# Designing a minibinder for a Campylobacter cupin

The target is a cupin domain protein from Campylobacter.

Target sequence: MKICKFNKTHFDNVKADLLYEDSLSKEICISMQKNSTMKEHFAPYPIKVQVLRGNIEFYVEDEKFILSELDMIAVNAKIKHSLKANEDSIIRLTLSLNDTISRVKEVLDK

Starting binder: GKPLKKVFTKEDKKEFEEMYDKIDIENMTPQEKALMEAYGEVQFWAAFGDNPEAQKKLKEAQKKLKEEVKKYKAEKAKSQ

This is the structural model for those sequences.
């Protein structure tokens, strides 16, 4: 059992901090200074991106989404995306290392 | 200054894209998962641009990716 703290008070470009990892998931704190960006990339696992503070632009498949405080977007593995911070922002990034969606589908297909 | 231009070569990117296209993300082997995780870390830290801390992490991720590619190719050779 571990308490993860997402309390960032200093914002300098884009920083990432691995706060927790086990066999099921990773929890990463991303801090983004206002107007900073993350270039187009993807994750090999499904992710959830939640804005804990601030506001970001999230670009995926030629669409733009505005994520405000507490908003979360779920993105499947291999889907390219990029981000821009409209304000100093704190983001919780969760990676699902044990493809839980596929396991649920296997159960439900009976 | 010192040039820091050792990013993925054009050939490295093409090789990974070919492997990437063949991997079934719903049914990855342990070796495919390790390879995809390593590639994902390179993609992730590359997204930070010229950020000095991110560049350090990118170099570490690239080294790990090269190791995982070698393991994957060696494992494939054993299976033939």
């Amino acid at each position: 059992m571990k308490i993860c703290k997402f309390n960032k008070t200093h914002f300098d470009n884009v920083k990432a901090d691995l706060l927790y990892e086990d066999s099921l998931s990773k929890e990463i704190c991303i801090s983004m200074q206002k107007n900073s960006t993350m270039k187009e990339h993807f994750a090999p696992y499904p992710i959830k991106v939640q804005v804990l503070r601030g506001n970001i632009e999230f670009y995926v498949e030629d669409e733009k989404f505005i994520l405000s405080e507490l908003d979360m977007i779920a993105v499947n593995a291999k889907i390219k995306h990029s981000l821009k911070a409209n304000e100093d922002s704190i983001i919780r990034l969760t990676l699902s290392l044990n493809d839980t969606i596929s396991r649920v589908k296997e159960v439900l297909d009976k | 200054g010192k040039p820091l231009k050792k990013v993925f070569t054009k050939e490295d990117k093409k090789e990974f894209e070919e492997m990437y296209d063949k991997i079934d993300i719903e049914n990855m082997t342990p070796q495919e998962k390790a390879l995809m995780e390593a590639y994902g870390e390179v993609q992730f830290w590359a997204a930070f641009g010229d950020n000095p801390e991110a560049q350090k992490k990118l170099k570490e991720a690239q080294k790990k990716l090269k190791e995982e590619v070698k393991k994957y190719k060696a494992e494939k050779a054993k299976s033939q």

Every structure and binding outcome here is computed, not measured.

## Helix 2 and the aromatic contacts

Does the binder with K33→Y and F48→E show higher predicted affinity than the starting design?

Prediction: No, far lower. Binder F48 originally rests against target V14, K15, A16 and M38, while binder K33 grazes target Y45. The variant cannot be docked reliably. A carboxylate probably suits that mostly hydrophobic patch poorly, though neither substitution is tested alone.

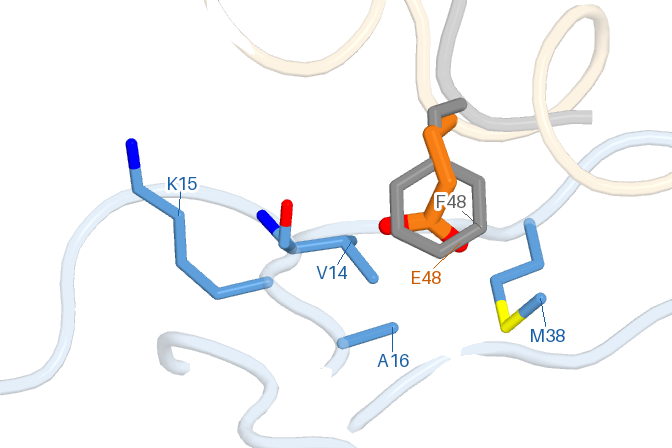
F48→E overlaid on the earlier pose beside target V14, K15, A16 and M38, with the old side chain gray, the new one orange and target residues blue. These views use one predicted model apiece and draw its polar contacts as dashes; a bond that most other predictions lack is treated as absent in the text.

Is the A47→D variant expected to bind less well than the starting design?

Prediction: Yes, less well. Binder A47 nestles against target M38 and H41 and forms a backbone-to-backbone hydrogen bond with target K39. With aspartate, no dependable pose emerges. Such a close approach probably leaves little room for a charged group.

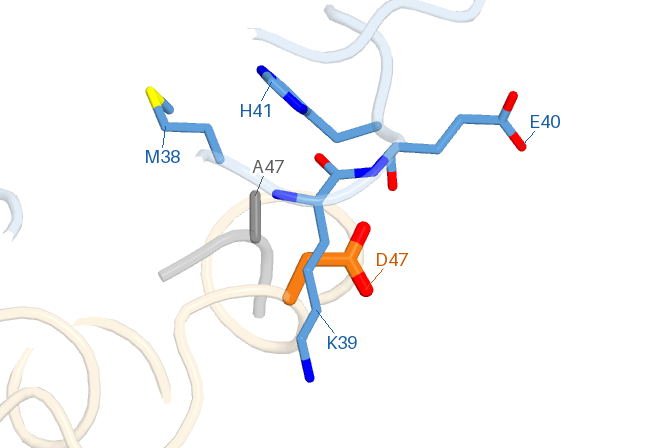
A47→D overlaid on the earlier pose, with target M38, K39, E40 and H41.

What happens to modelled binding with Y20→F and Y39→K?

Prediction: It likely goes down. Both binder tyrosines lie against target F42, and Y20 also contacts target K78. The variant loses a hydroxyl at one site and a ring at the other, and its placement becomes uncertain. Either change could be responsible.

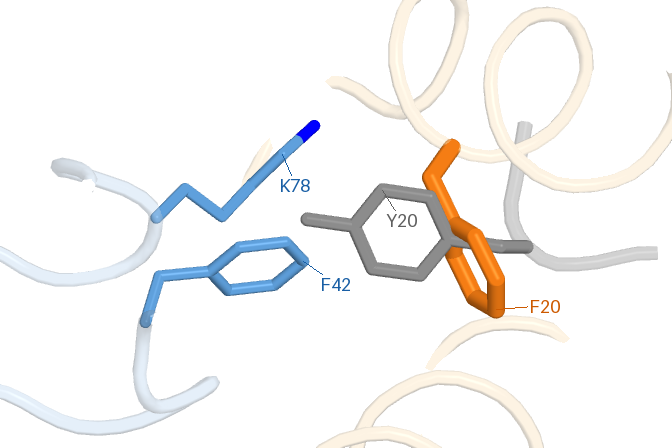
Y20→F beside target F42 and K78.

## The N-terminus and the middle of the interface

Does predicted binding get worse or better with K2→G?

Prediction: Better, most likely. Neither residue at this loop position holds a target contact. Elsewhere, binder E37 gains a hydrogen bond to target Y45 and no longer sits near the like charge of target E21. Binder E53 gains a salt bridge to target K15, while binder F44 loses target L93. How glycine would cause this is unclear, but the variant becomes the current lead.

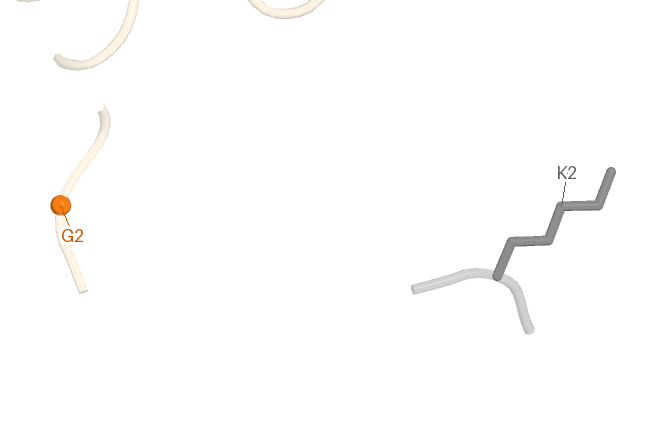
K2→G, with the old binder overlaid on the new pose and no target residue nearby.

Is Q43→K predicted to be better, worse or the same as the current lead?

Prediction: Much worse. Binder Q43, on helix 2, leans on target F42, and lysine leaves no convincing complex. A longer, charged side chain may be hard to accommodate here.

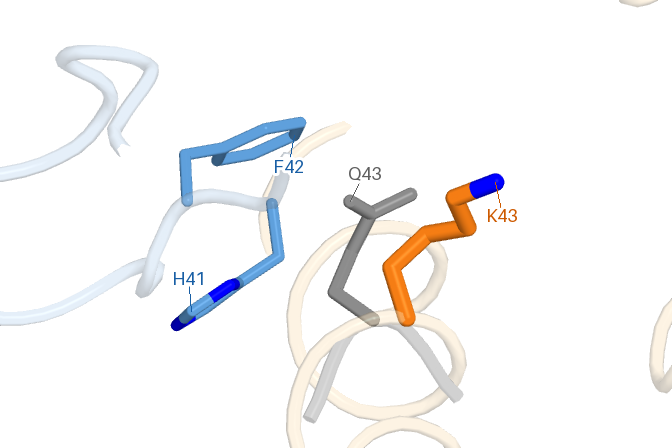
Q43→K beside target H41 and F42.

Do E37→I and A47→L enhance predicted affinity over the current lead?

Prediction: No, they diminish it. Isoleucine cannot keep the hydrogen bond to target Y45. Leucine still meets target H41 but loses target M38 and the backbone bond to K39. The binder shifts, gaining some packing elsewhere while its Q43 leaves target F42. Leucine's bulk may be prying the backbones apart.

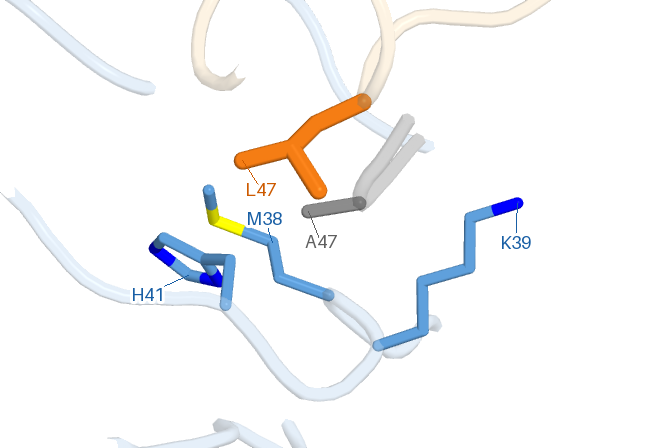
A47→L beside target M38, K39 and H41.

Is the variant with I25→S and A47→Y expected to bind less well?

Prediction: Yes, far less well. Binder I25, in a loop, only brushes target P44 and A77, whereas binder A47 sits tight against the target backbone. The variant has no trustworthy pose, plausibly because tyrosine overfills that space, although serine may contribute.

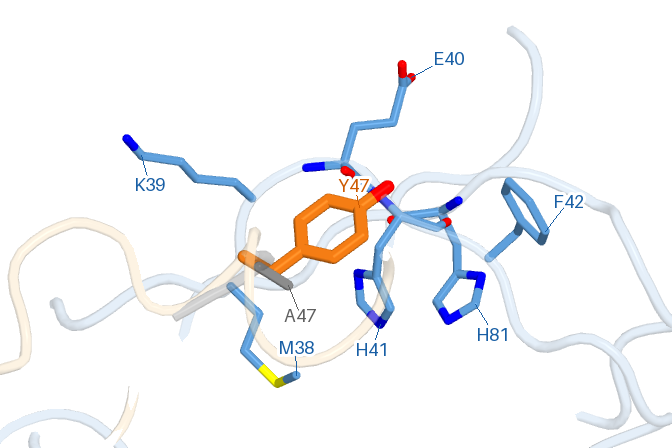
A47→Y overlaid on the earlier pose, with target M38 through F42 and H81.

## Helix 2 and the loop before it

What happens to modelled binding with P30→L?

Prediction: It likely stays put. Near the start of helix 2, neither proline nor leucine makes lasting contact with the target. The current lead keeps proline.

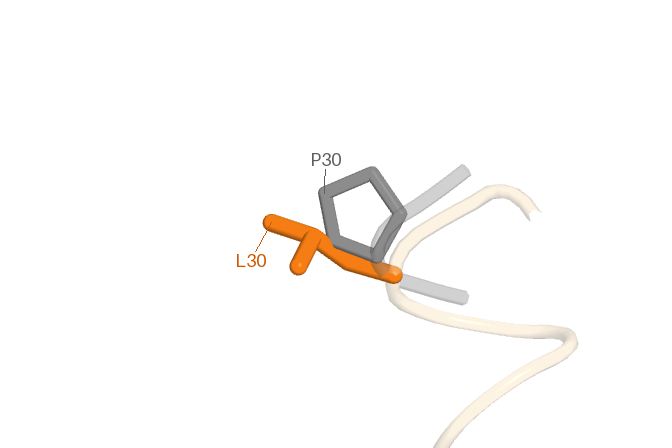
P30→L, with no target residue close enough to draw.

Does predicted binding get worse or better with I25→Q and F48→Y?

Prediction: Much worse, most likely. Binder I25 has only light contacts, but F48 covers the patch around target V14, A16 and M38. The variant cannot be placed with confidence. As with glutamate earlier, polarity at position 48 may be costly, though both steps include a second substitution.

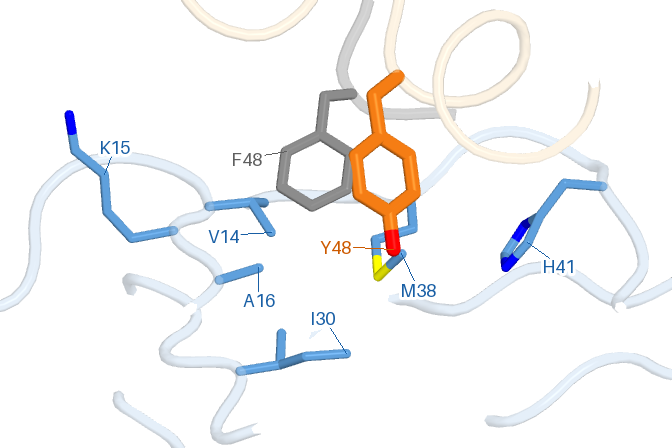
F48→Y overlaid on the earlier pose, with target V14, K15, A16, I30, M38 and H41.

Is binding with E26→K and A47→G predicted to be better, worse or the same?

Prediction: Much worse. Binder E26 has no stable target contact, while glycine removes the methyl group that meets target M38 and H41. No reliable pose remains. Lost packing and a more flexible helix are plausible causes, but the charge reversal could also matter.

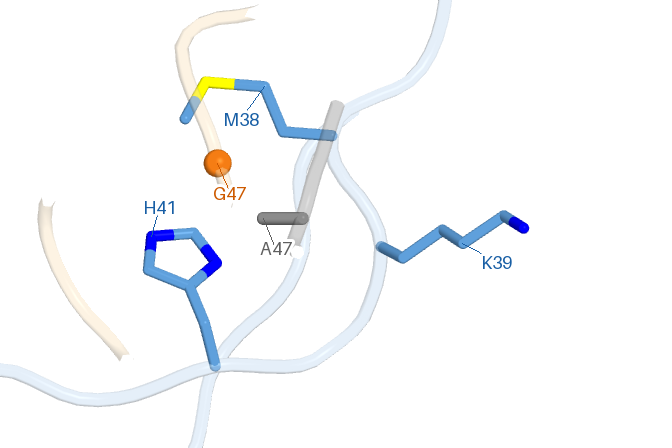
A47→G beside target M38, K39 and H41.

Does A47→E show enhanced predicted affinity over the current lead?

Prediction: No, greatly diminished. Alanine's snug fit and backbone bond to target K39 give way to an uncertain pose. Like aspartate, glutamate is tested alone, strengthening the inference that this site cannot take a larger, acidic side chain.

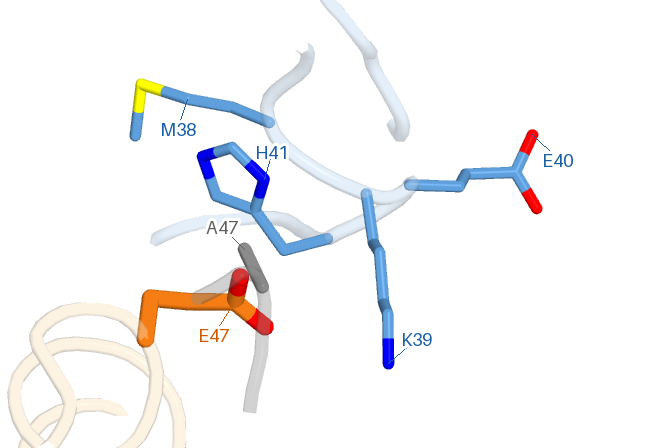
A47→E beside target M38, K39, E40 and H41.

## The target's strands and the F42 loop

Is the variant with E37→D and F44→W expected to bind less well?

Prediction: No, it binds better. Binder F44 touches target A16 and I30, and tryptophan extends that reach to I28, M38 and L93. The shorter binder D37 keeps the hydrogen bond to target Y45. Binder Q43 gains a bond to the backbone of target F42, though some contacts go, including the salt bridge to target K15. The larger ring plausibly covers the hydrophobic strands more fully, but its effect is not isolated. Both substitutions carry forward.

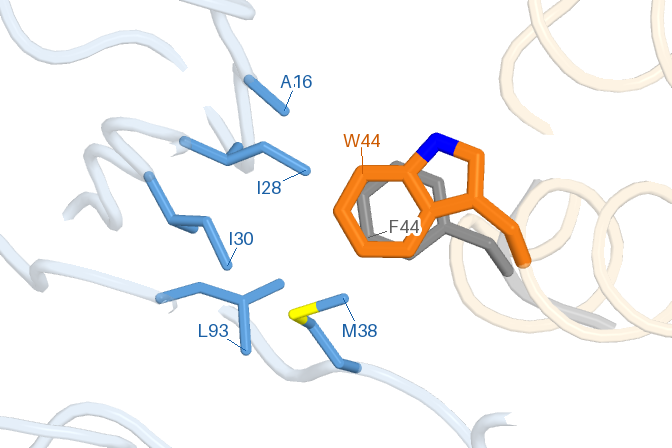
F44→W beside target A16, I28, I30, M38 and L93.

What happens to modelled binding with D12→E and Y20→A?

Prediction: It likely stays put. Both lie on helix 1, where position 12 makes no persistent contact. Alanine gives up tyrosine's packing against target F42 and K78 but keeps the backbone hydrogen bond to K78, suggesting that the ring is dispensable here. Neither substitution is kept.

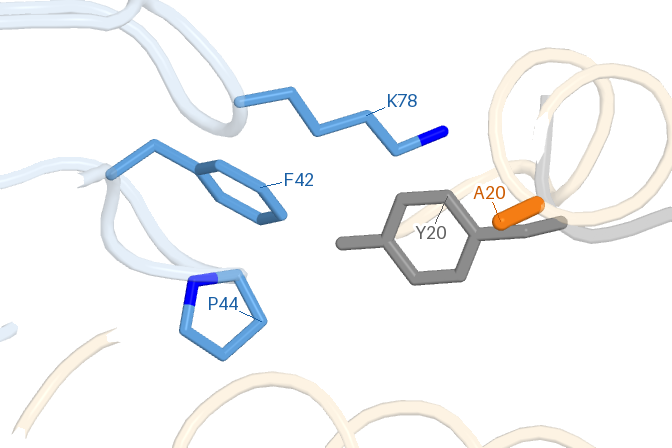
Y20→A beside target F42, P44 and K78.

## Around target P44, Y45 and K78

Does predicted binding get worse or better with M36→L and E60→K?

Prediction: Better, most likely. On helix 2, leucine keeps methionine's contact with target P44 and trades target K78 for Y45. That tyrosine gains a hydrogen bond from binder K33 and loses contact with binder M28. Position 60, on helix 3, stays off the interface, though its charge could act indirectly. Both substitutions join the current lead.

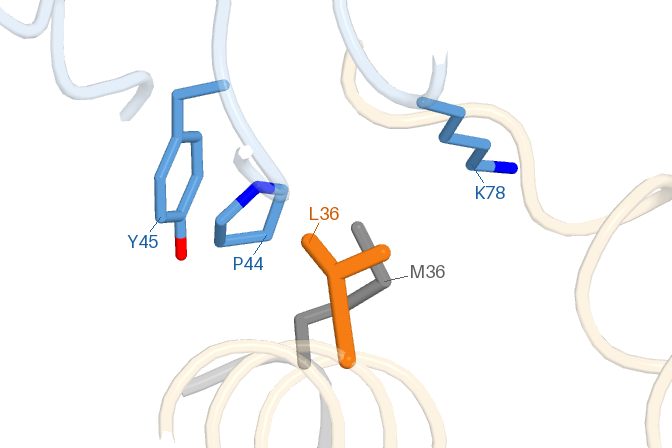
M36→L beside target P44, Y45 and K78.

Is binding with E17→D and P30→L predicted to be better, worse or the same?

Prediction: Worse. Neither position engages the target consistently before or after, yet binder D21 loses a backbone hydrogen bond to target K78. P30→L was neutral on an earlier lead, so aspartate's weaker helix preference may be unsettling helix 1.

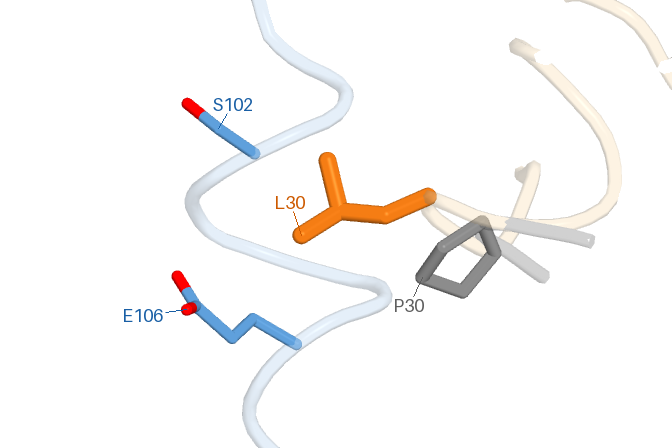
P30→L with target S102 and E106.

Do P30→L and L35→A enhance predicted affinity?

Prediction: No, they sharply diminish it. Both helix 2 positions remain without firm target contacts, but the binder shifts. Its D21 loses the bond to target K78, and its I25 leaves target P46. Binder L35 may help support the fold that presents these residues.

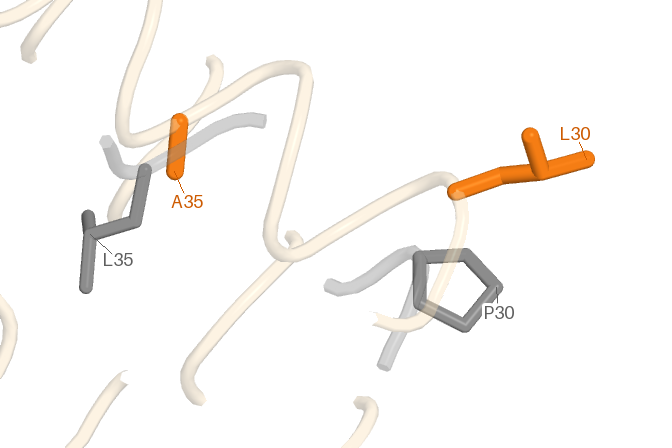
P30→L and L35→A, with no target residue nearby.

Is Q43→N expected to bind less well than the current lead?

Prediction: Yes, far less well. Glutamine lies against target H41 and F42 and hydrogen-bonds to the F42 backbone. Asparagine keeps only the F42 packing, and the bond from binder D21 to target K78 also goes. The same amide, one methylene shorter, apparently cannot reach.

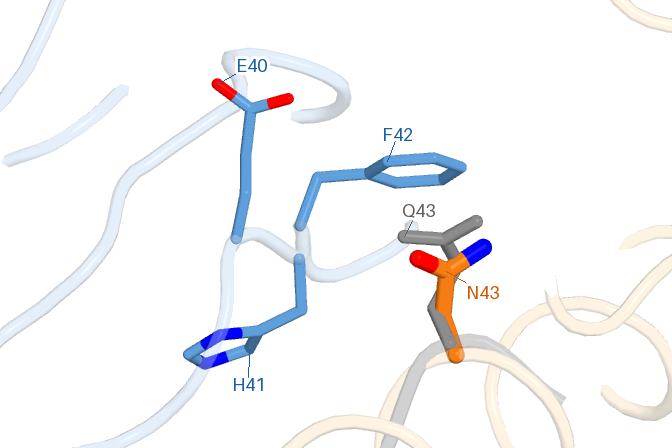
Q43→N beside target E40, H41 and F42.

What happens to modelled binding with K22→E and P30→L?

Prediction: It likely drops steeply. Binder K22, at the end of helix 1, skims target K78, while neither new residue holds a contact. The pose moves, again parting binder D21 from target K78 and binder I25 from target P46. The substituted residues' own contacts do not explain so large a loss.

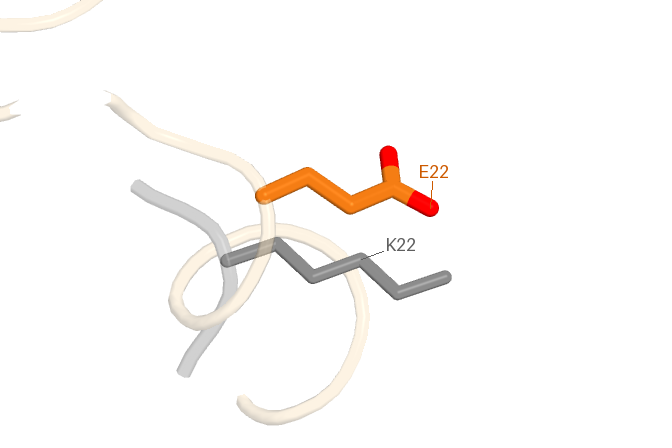
K22→E, with no target residue close enough to draw.

Does predicted binding get worse or better with L36→G?

Prediction: Better, most likely. Leucine's packing against target P44 and Y45 dwindles to a glancing contact with P44, while binder I25 settles onto target A77. Removing bulk may let the binder's loop fit more closely, though the contacts do not establish this. The substitution is kept.

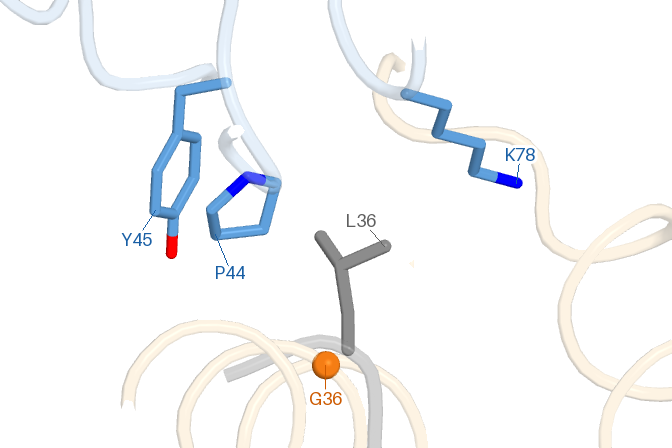
L36→G beside target P44, Y45 and K78.

## The whole interface

The best design carries K2→G, L36→G (originally methionine), E37→D, F44→W and E60→K. It is predicted to bind far better than the start, with a confidently modelled interface.

Final binder: GGPLKKVFTKEDKKEFEEMYDKIDIENMTPQEKALGDAYGEVQWWAAFGDNPEAQKKLKKAQKKLKEEVKKYKAEKAKSQ

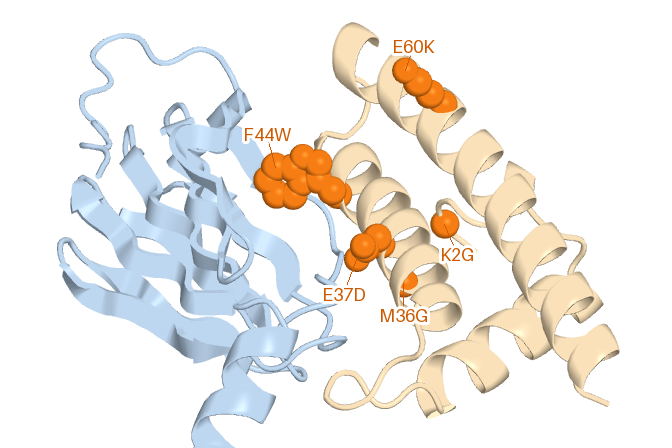
The final complex, with the target pale blue, the binder pale orange and side chains that differ from the start as orange spheres.

The predictions favor a helix that lays large aromatic side chains across the target's hydrophobic surface: binder W44 on target A16, I30, M38 and L93, and binder F48 on target V14, A16 and M38. At binder position 47 they favor alanine, whose small size appears to allow the backbone bond to target K39. At binder position 43 they favor glutamine, long enough to bond to the backbone of target F42.

Around that core, binder Y39 rests on target F42, binder K33 and D37 hydrogen-bond to target Y45, and binder I25 meets target P46 and A77. Binder positions 20 and 23 hold target K78 through backbone hydrogen bonds. Large side chains seem unnecessary at binder positions 20 and 36.

The predictions argue against replacing binder A47, shortening or charging Q43 and, less certainly, adding polarity at F48. They also favor preserving the fit around target K78 and P46, which even substitutions away from the interface can disturb.